# Nanobody mutations at the interface with a BON domain-containing protein

The target was a BON domain-containing protein from a Chloroflexota bacterium.

Target sequence: MNEPIYNLQHQIQAAFMEDRDMKDYGIEVLDSNGIVTLRGTVPTQAIGDRAEAIVREMDGVTSVINELDVV

Starting nanobody (both chains are numbered sequentially): QVQLVESGGGSVQAGGSLRLSCAASGNILSLAIAGWFRQGPGKEREGVASIITGSRETYYTDSVKGRFTISQDNAKNTIYLQMNSLKPEDTAMYFCAGLSFSRTGGSIKPDKEYWGRGTQVTVSS

This is the structural model for those sequences.
Amino acid sequence: MNEPIYNLQHQIQAAFMEDRDMKDYGIEVLDSNGIVTLRGTVPTQAIGDRAEAIVREMDGVTSVINELDVV
Amino acid sequence: QVQLVESGGGSVQAGGSLRLSCAASGNILSLAIAGWFRQGPGKEREGVASIITGSRETYYTDSVKGRFTISQDNAKNTIYLQMNSLKPEDTAMYFCAGLSFSRTGGSIKPDKEYWGRGTQVTVSS
């Protein structure tokens, strides 16, 4: 059963919105038992790295697969 | 801190509609995620819907998709749950909840949970 507030994907999206340097870039977040995949496009490598860093710090994340493309 | 107060519960026949309100005493944007949980008779509490307050992105449990809509009014500092096509199995105590995040050492993580006292929704067949 999905728990809306405690859903890891949902919390990651909320963390992006709370971060001062992140904007809503439409990053797709896919969670499989703590293995989180990030997909989409970002304007700079720094933004992509920041997104990954945010995810790695979340409780319940064991690894991050960063598939973001810089455009 | 933030206090959450639900209203709008009541009794309705199956197929009917109700709109729940969750008024926040503080700034609703201080909650990174807000949402609704429910607990029916003899059941565990379950999540119903949530909204990311900054982006308005929403999430719903499967059993309410297409029937319930969560929304946010920043001017009124309130989160709503519009419940349509109600079924007897939607009968439950409905709780508003919110989750704040903290910014410590560059990390942004869940911090505090806030819960209302609940409002009863009863759907008769």

All structures and effects described here are model-based predictions, and none was tested experimentally.

## CDR3 and CDR2 across the target's helices and N-terminal loop

The first candidate changed binder Ser107 to Arg in CDR3, where the serine hydrogen-bonded to target Glu57. There was reason to expect binding neither stronger nor weaker than at the start, and the mutation was not kept. Arginine formed a salt bridge with that helical glutamate, but binder Lys109 lost contact with it, which may have cancelled the gain.

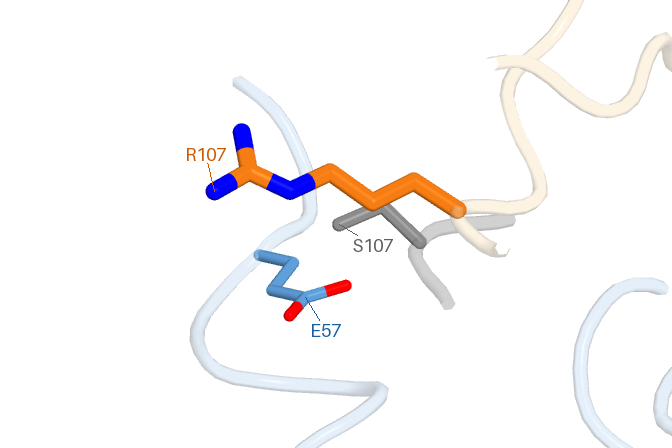
Ser107 to Arg beside target Glu57, with the old side chain in gray, the new one in orange and the target in blue. Only one of the repeated predictions is pictured each time, with dashes for its possible hydrogen bonds; the text goes by what most predictions agree on, which may be fewer bonds.

Binder Glu113 to Ser shortened a CDR3 residue that hydrogen-bonded to target Tyr6. Carrying it, the binder was predicted to be impaired relative to the starting design. Serine only grazed target Glu3, and nearby contacts rearranged, suggesting it was too short to support the N-terminal loop.

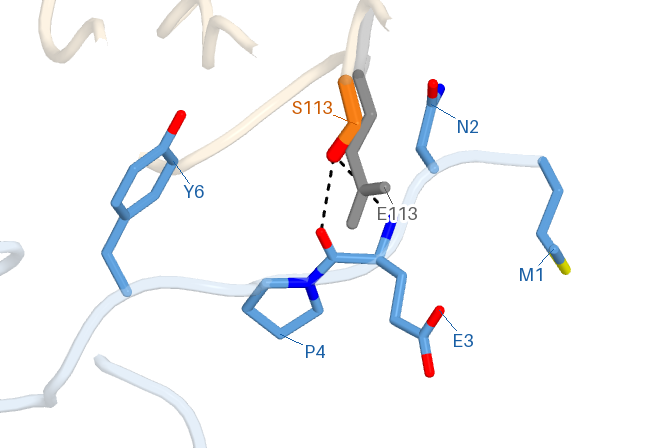
Glu113 to Ser near target Glu3, Pro4 and Tyr6.

Binder Tyr59 to Met replaced a CDR2 ring lying against target His10. Predicted binding versus the starting design was equivalent, so tyrosine stayed. Methionine reached target Ile5, Asn7 and His10, probably flexing enough to stand in for the ring.

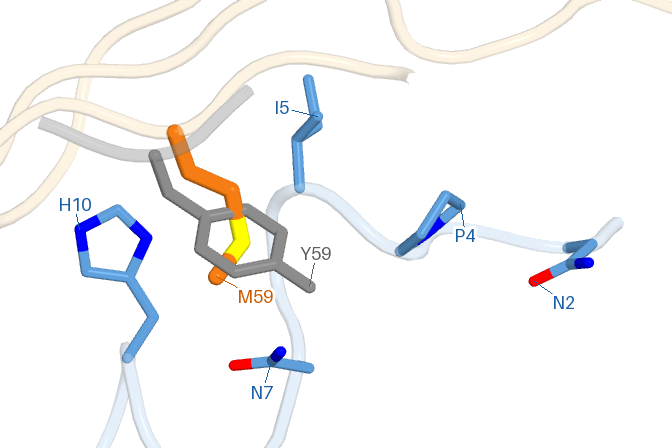
Tyr59 to Met near target Ile5, Asn7 and His10.

The next candidate combined binder Phe101 to Met with Ser107 to Arg, both in CDR3. The phenylalanine had covered target Gln11, Ala14, Ala15 and Glu18, and the serine had met target Glu57. There was reason to expect much stronger binding, and this became the best design so far. Methionine touched target Gln11 and Glu18, while arginine lay against target Glu57. These contacts did not explain so large a gain. Arginine alone had been neutral, but methionine was never tried without it, so the two may have worked together.

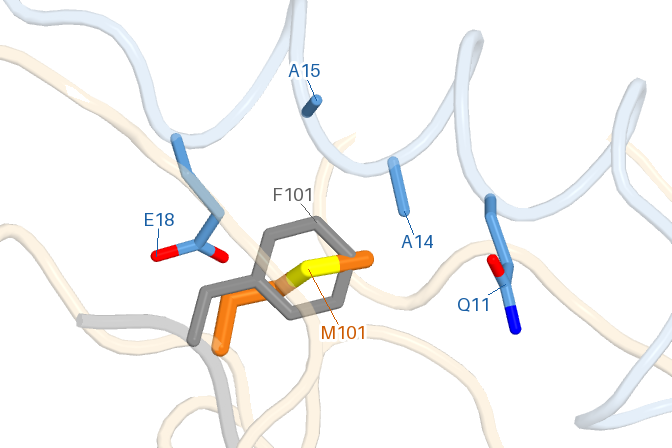
Phe101 to Met near target Gln11, Ala14, Ala15 and Glu18.

Binder Ile108 to Asn altered a CDR3 residue resting on target Ala15, Glu18 and Asp19. With it, the binder was modelled as impaired relative to the best design so far. Asparagine retained only the alanine contact, suggesting that this helix end favored a broader nonpolar side chain.

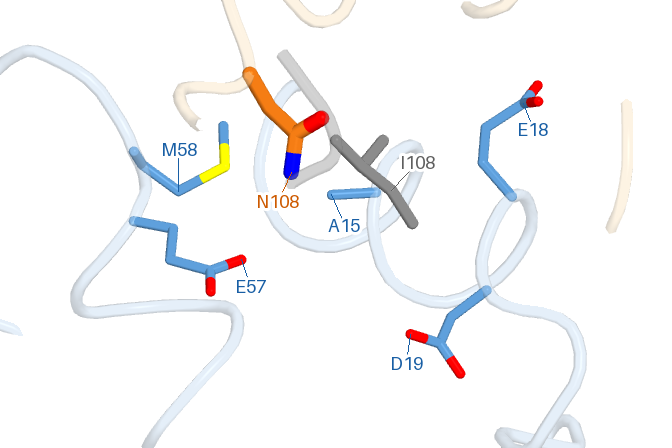
Ile108 to Asn near target Ala15, Glu18 and Asp19.

Binder Tyr59 to Leu again replaced the ring against target His10. Compared with the best design so far, predicted binding was much weaker. Leucine touched target Pro4 and His10, so lost contact was not the explanation. Its branched shape may have fitted less well than flat tyrosine or flexible methionine.

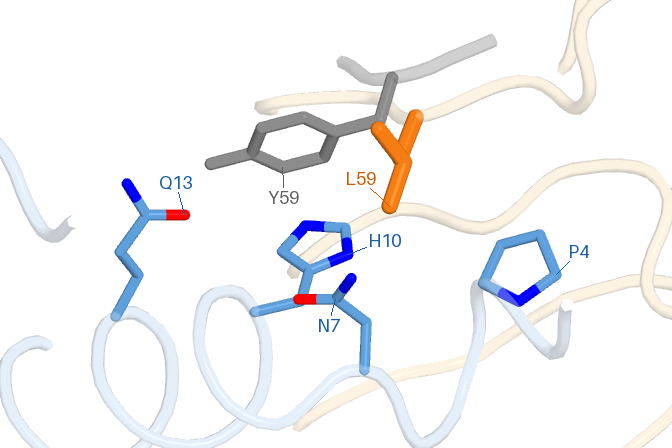
Tyr59 to Leu near target Pro4 and His10.

Binder Met101 to Tyr put a ring back where methionine touched target Gln11 and Glu18. There was reason to expect no change in binding, and methionine was retained. Tyrosine also covered target Ala14 and Ala15 and hydrogen-bonded to the Gln11 backbone. The site appeared to accept either shape, with no reward for the extra contact.

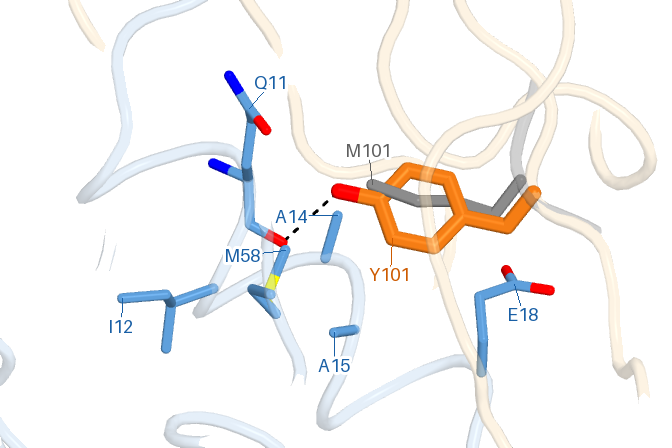
Met101 to Tyr near target Gln11, Ala14, Ala15 and Glu18.

## CDR2 beside target Met17 and Glu18

Binder Gly54 to Arg added a side chain where glycine only brushed target Met17. Carrying it, the binder was predicted to be improved, and it became the best design so far. Arginine lay along target Met17 and Glu18 and formed a salt bridge with the latter. Its long stem and positive tip probably suited this pairing of nonpolar and acidic neighbors.

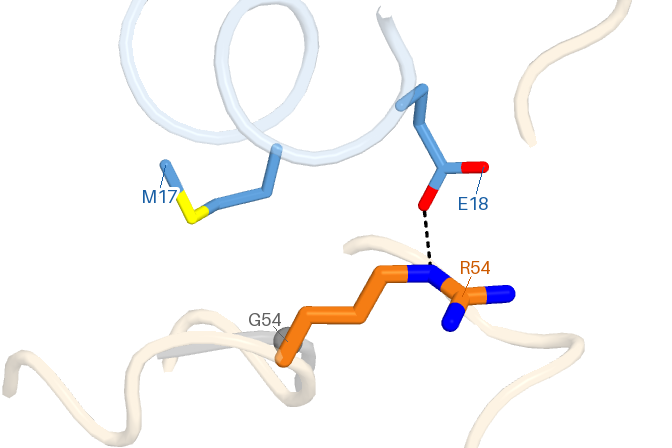
Gly54 to Arg beside target Met17 and Glu18.

Binder Arg54 to Tyr and Ser55 to Ala together replaced that salt-bridging residue and a serine touching target Met17. Against the best design so far, predicted binding was much weaker. No reliable bound arrangement emerged. Losing the charge may have mattered, but the two effects could not be separated.

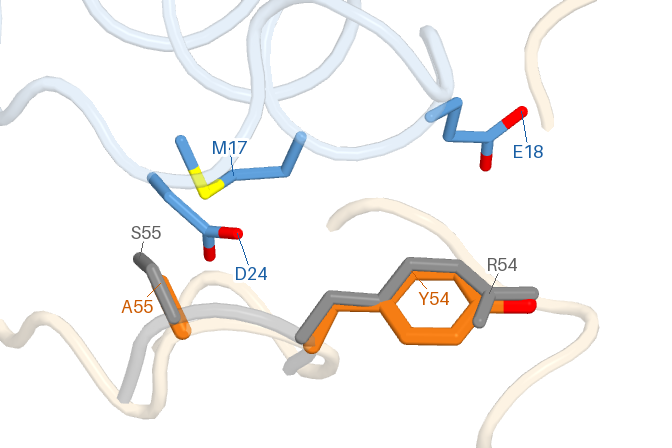
Arg54 to Tyr and Ser55 to Ala near target Met17, Glu18 and Asp24.

## The CDRs and the stretch from target Ile5 to Glu57

Binder Tyr59 to Asn was paired with Glu113 to Ile. The old residues touched target His10 and Ile5, respectively. There was reason to expect much weaker binding than for the best design so far. Asparagine hydrogen-bonded to target His10, whereas isoleucine made no lasting contact. Either mutation, or both, could have been responsible.

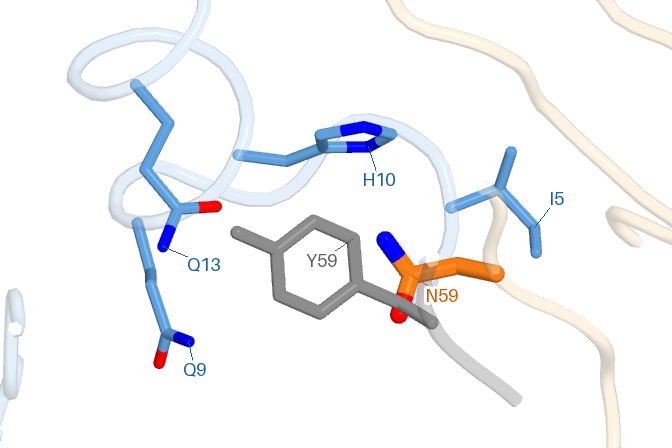
Tyr59 to Asn near target Ile5, Gln9, His10 and Gln13.

Binder Met101 to Phe came with Arg107 to Pro. Methionine had touched target Gln11, Ala14 and Glu18, and arginine now had a salt bridge and a backbone hydrogen bond with target Glu57. With both mutations, the binder was predicted to be impaired. Phenylalanine covered target Ala14, Ala15 and Glu18, while proline met target Ala53, Ile54 and Glu57 without those polar bonds. Their loss was a plausible cause, though neither mutation was isolated.

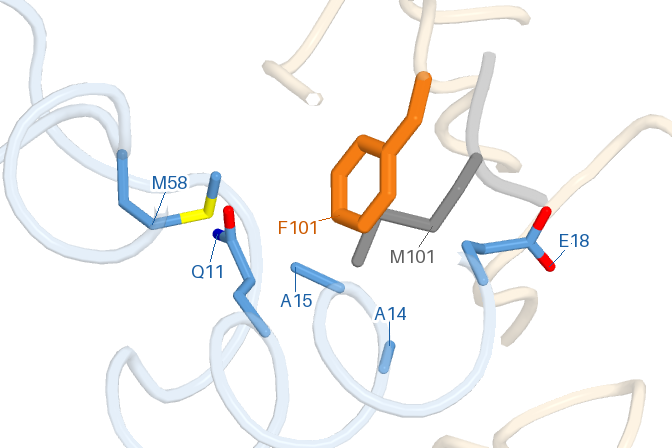
Met101 to Phe near target Gln11, Ala14, Ala15 and Glu18.

Binder Leu29 to Phe enlarged a CDR1 residue with no persistent target contact. Relative to the best design so far, predicted binding was weaker. Phenylalanine also stayed clear of the target, so any cause was probably indirect, perhaps a change in loop shape.

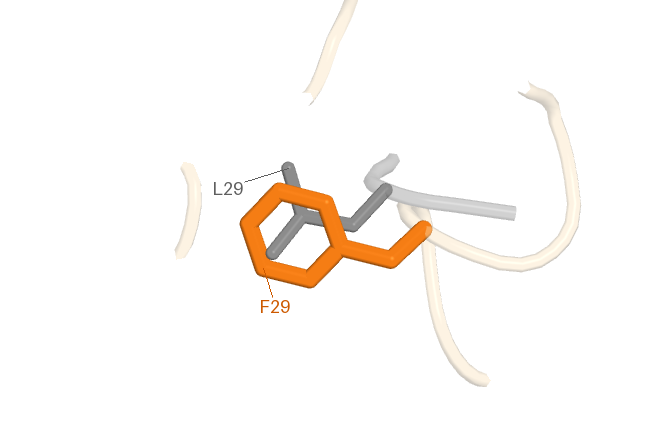
Leu29 to Phe, with no target residue close enough to be drawn.

Binder Ala32 to His in CDR1 and Glu113 to Trp enlarged residues touching target Glu18 and Ile5, respectively. There was reason to expect weaker binding. Histidine kept the glutamate contact and tryptophan met target Tyr6, but the binder shifted, losing hydrogen bonds to target His10 and the Glu18 backbone. Added bulk at either site may have displaced it.

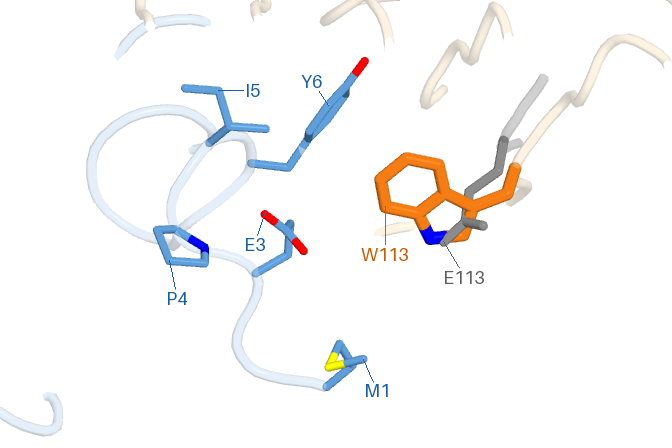
Glu113 to Trp near target Glu3, Ile5 and Tyr6.

Binder Glu113 to Ile was then tried alone, replacing the glutamate against target Ile5. Carrying it, the binder was predicted to be greatly impaired. Isoleucine touched target Ile5 and Tyr6, but binder Leu99, Pro110 and Trp115 each lost contact with that loop. The site seemed to favor a long polar side chain, and this mutation could by itself account for the earlier loss alongside Asn59.

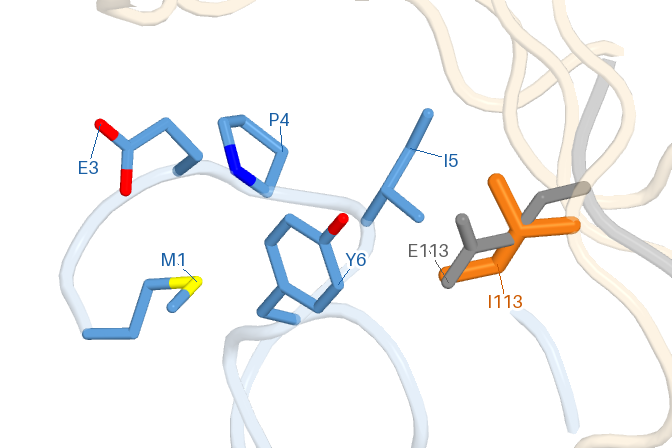
Glu113 to Ile near target Pro4, Ile5 and Tyr6.

## CDR2 and CDR3 around target His10 and Glu18

Binder Arg54 to Asn replaced the residue that touched target Met17 and formed a salt bridge with Glu18. Versus the best design so far, predicted binding was much weaker. Asparagine still touched the methionine and hydrogen-bonded to the glutamate, which suggested that arginine's charge and reach were what counted.

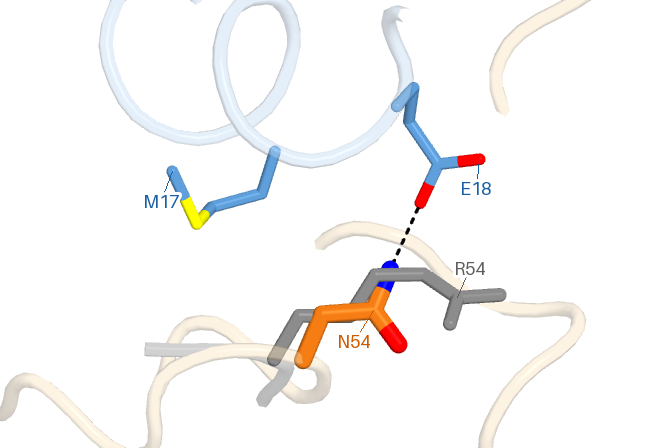
Arg54 to Asn beside target Met17 and Glu18.

Binder Ser50 to Thr added a methyl group to a CDR2 residue that touched target Tyr6 and hydrogen-bonded to His10. There was reason to expect stronger binding, and this became the best design so far. Threonine nestled against both rings without the hydrogen bond, and binder Ile33 gained contact with target Gln11. A snugger fit probably outweighed the lost bond.

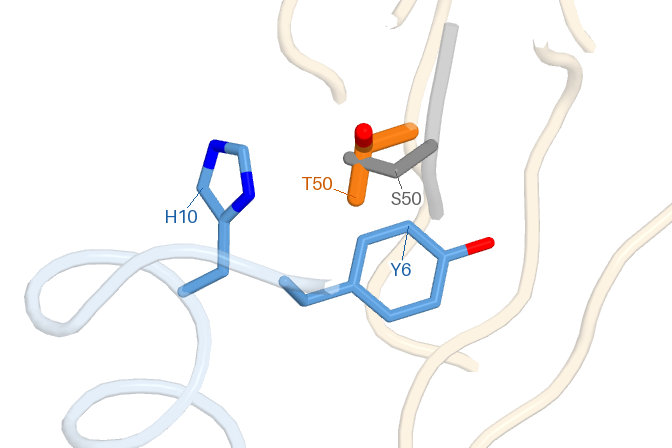
Ser50 to Thr beside target Tyr6 and His10.

Binder Arg103 to Phe removed a CDR3 residue that hydrogen-bonded to the backbone of target Glu18 but sat near the like charge of target Arg50. With it, the binder was modelled as unchanged in binding, so arginine stayed. Phenylalanine made no lasting contact, and relief from repulsion may have balanced the lost bond.

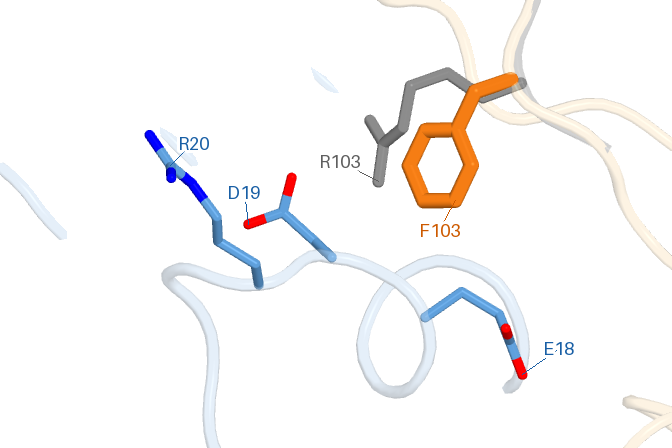
Arg103 to Phe near target Glu18, Asp19 and Arg20.

Binder Ser55 to Thr and Tyr59 to Ser changed residues touching target Met17 and His10, respectively. Against the best design so far, predicted binding was much weaker. The complex could not be modelled reliably, leaving the contribution of each mutation unknown.

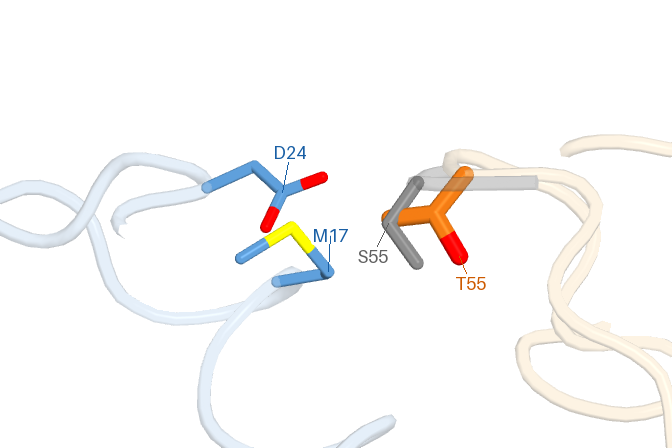
Ser55 to Thr near target Met17 and Asp24.

## The resulting design

The best design overall carried Ser50 to Thr, Gly54 to Arg, Phe101 to Met and Ser107 to Arg. It was predicted to bind much more strongly than the starting nanobody, with a confidently modelled interface.

Final sequence: QVQLVESGGGSVQAGGSLRLSCAASGNILSLAIAGWFRQGPGKEREGVATIITRSRETYYTDSVKGRFTISQDNAKNTIYLQMNSLKPEDTAMYFCAGLSMSRTGGRIKPDKEYWGRGTQVTVSS

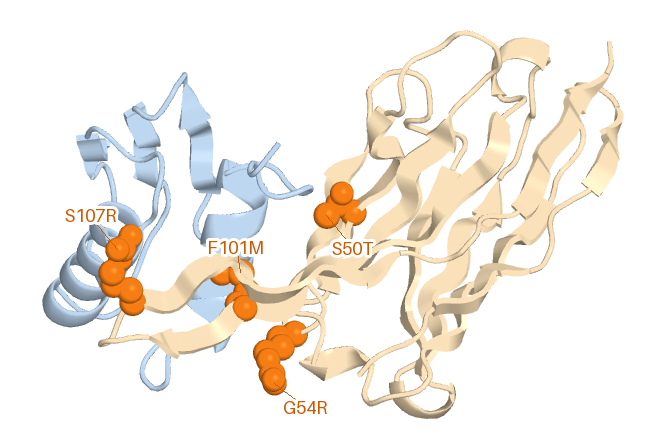
The final complex, with the target in pale blue, the binder in pale orange and side chains that differ from the start as orange spheres.

## What the predictions favored

The modelled interface centered on target Ile5 and Tyr6 and the helix face from His10 to Glu18. Binder Ile33, Phe37, Ile52, Leu99 and Trp115 covered much of this surface, although none was varied. The predictions favored threonine at binder position 50, against target Tyr6 and His10, and tyrosine at 59, where methionine was tolerated in the starting design. They also favored methionine or tyrosine at 101, nonpolar isoleucine at 108 and glutamate at 113.

The target's acidic residues suited long, positive side chains. Binder Arg54 paired with target Glu18, and Arg107 ended up against target Glu57 with a salt bridge to Asp59, though it helped only as part of the pair with Met101. Binder Arg103 appeared replaceable.

The predictions argued against asparagine at binder positions 54 or 108, leucine at 59, serine or isoleucine at 113, and phenylalanine at 29. Added contacts alone were a poor guide, particularly where they rearranged the binder's hold on the target's N-terminal loop.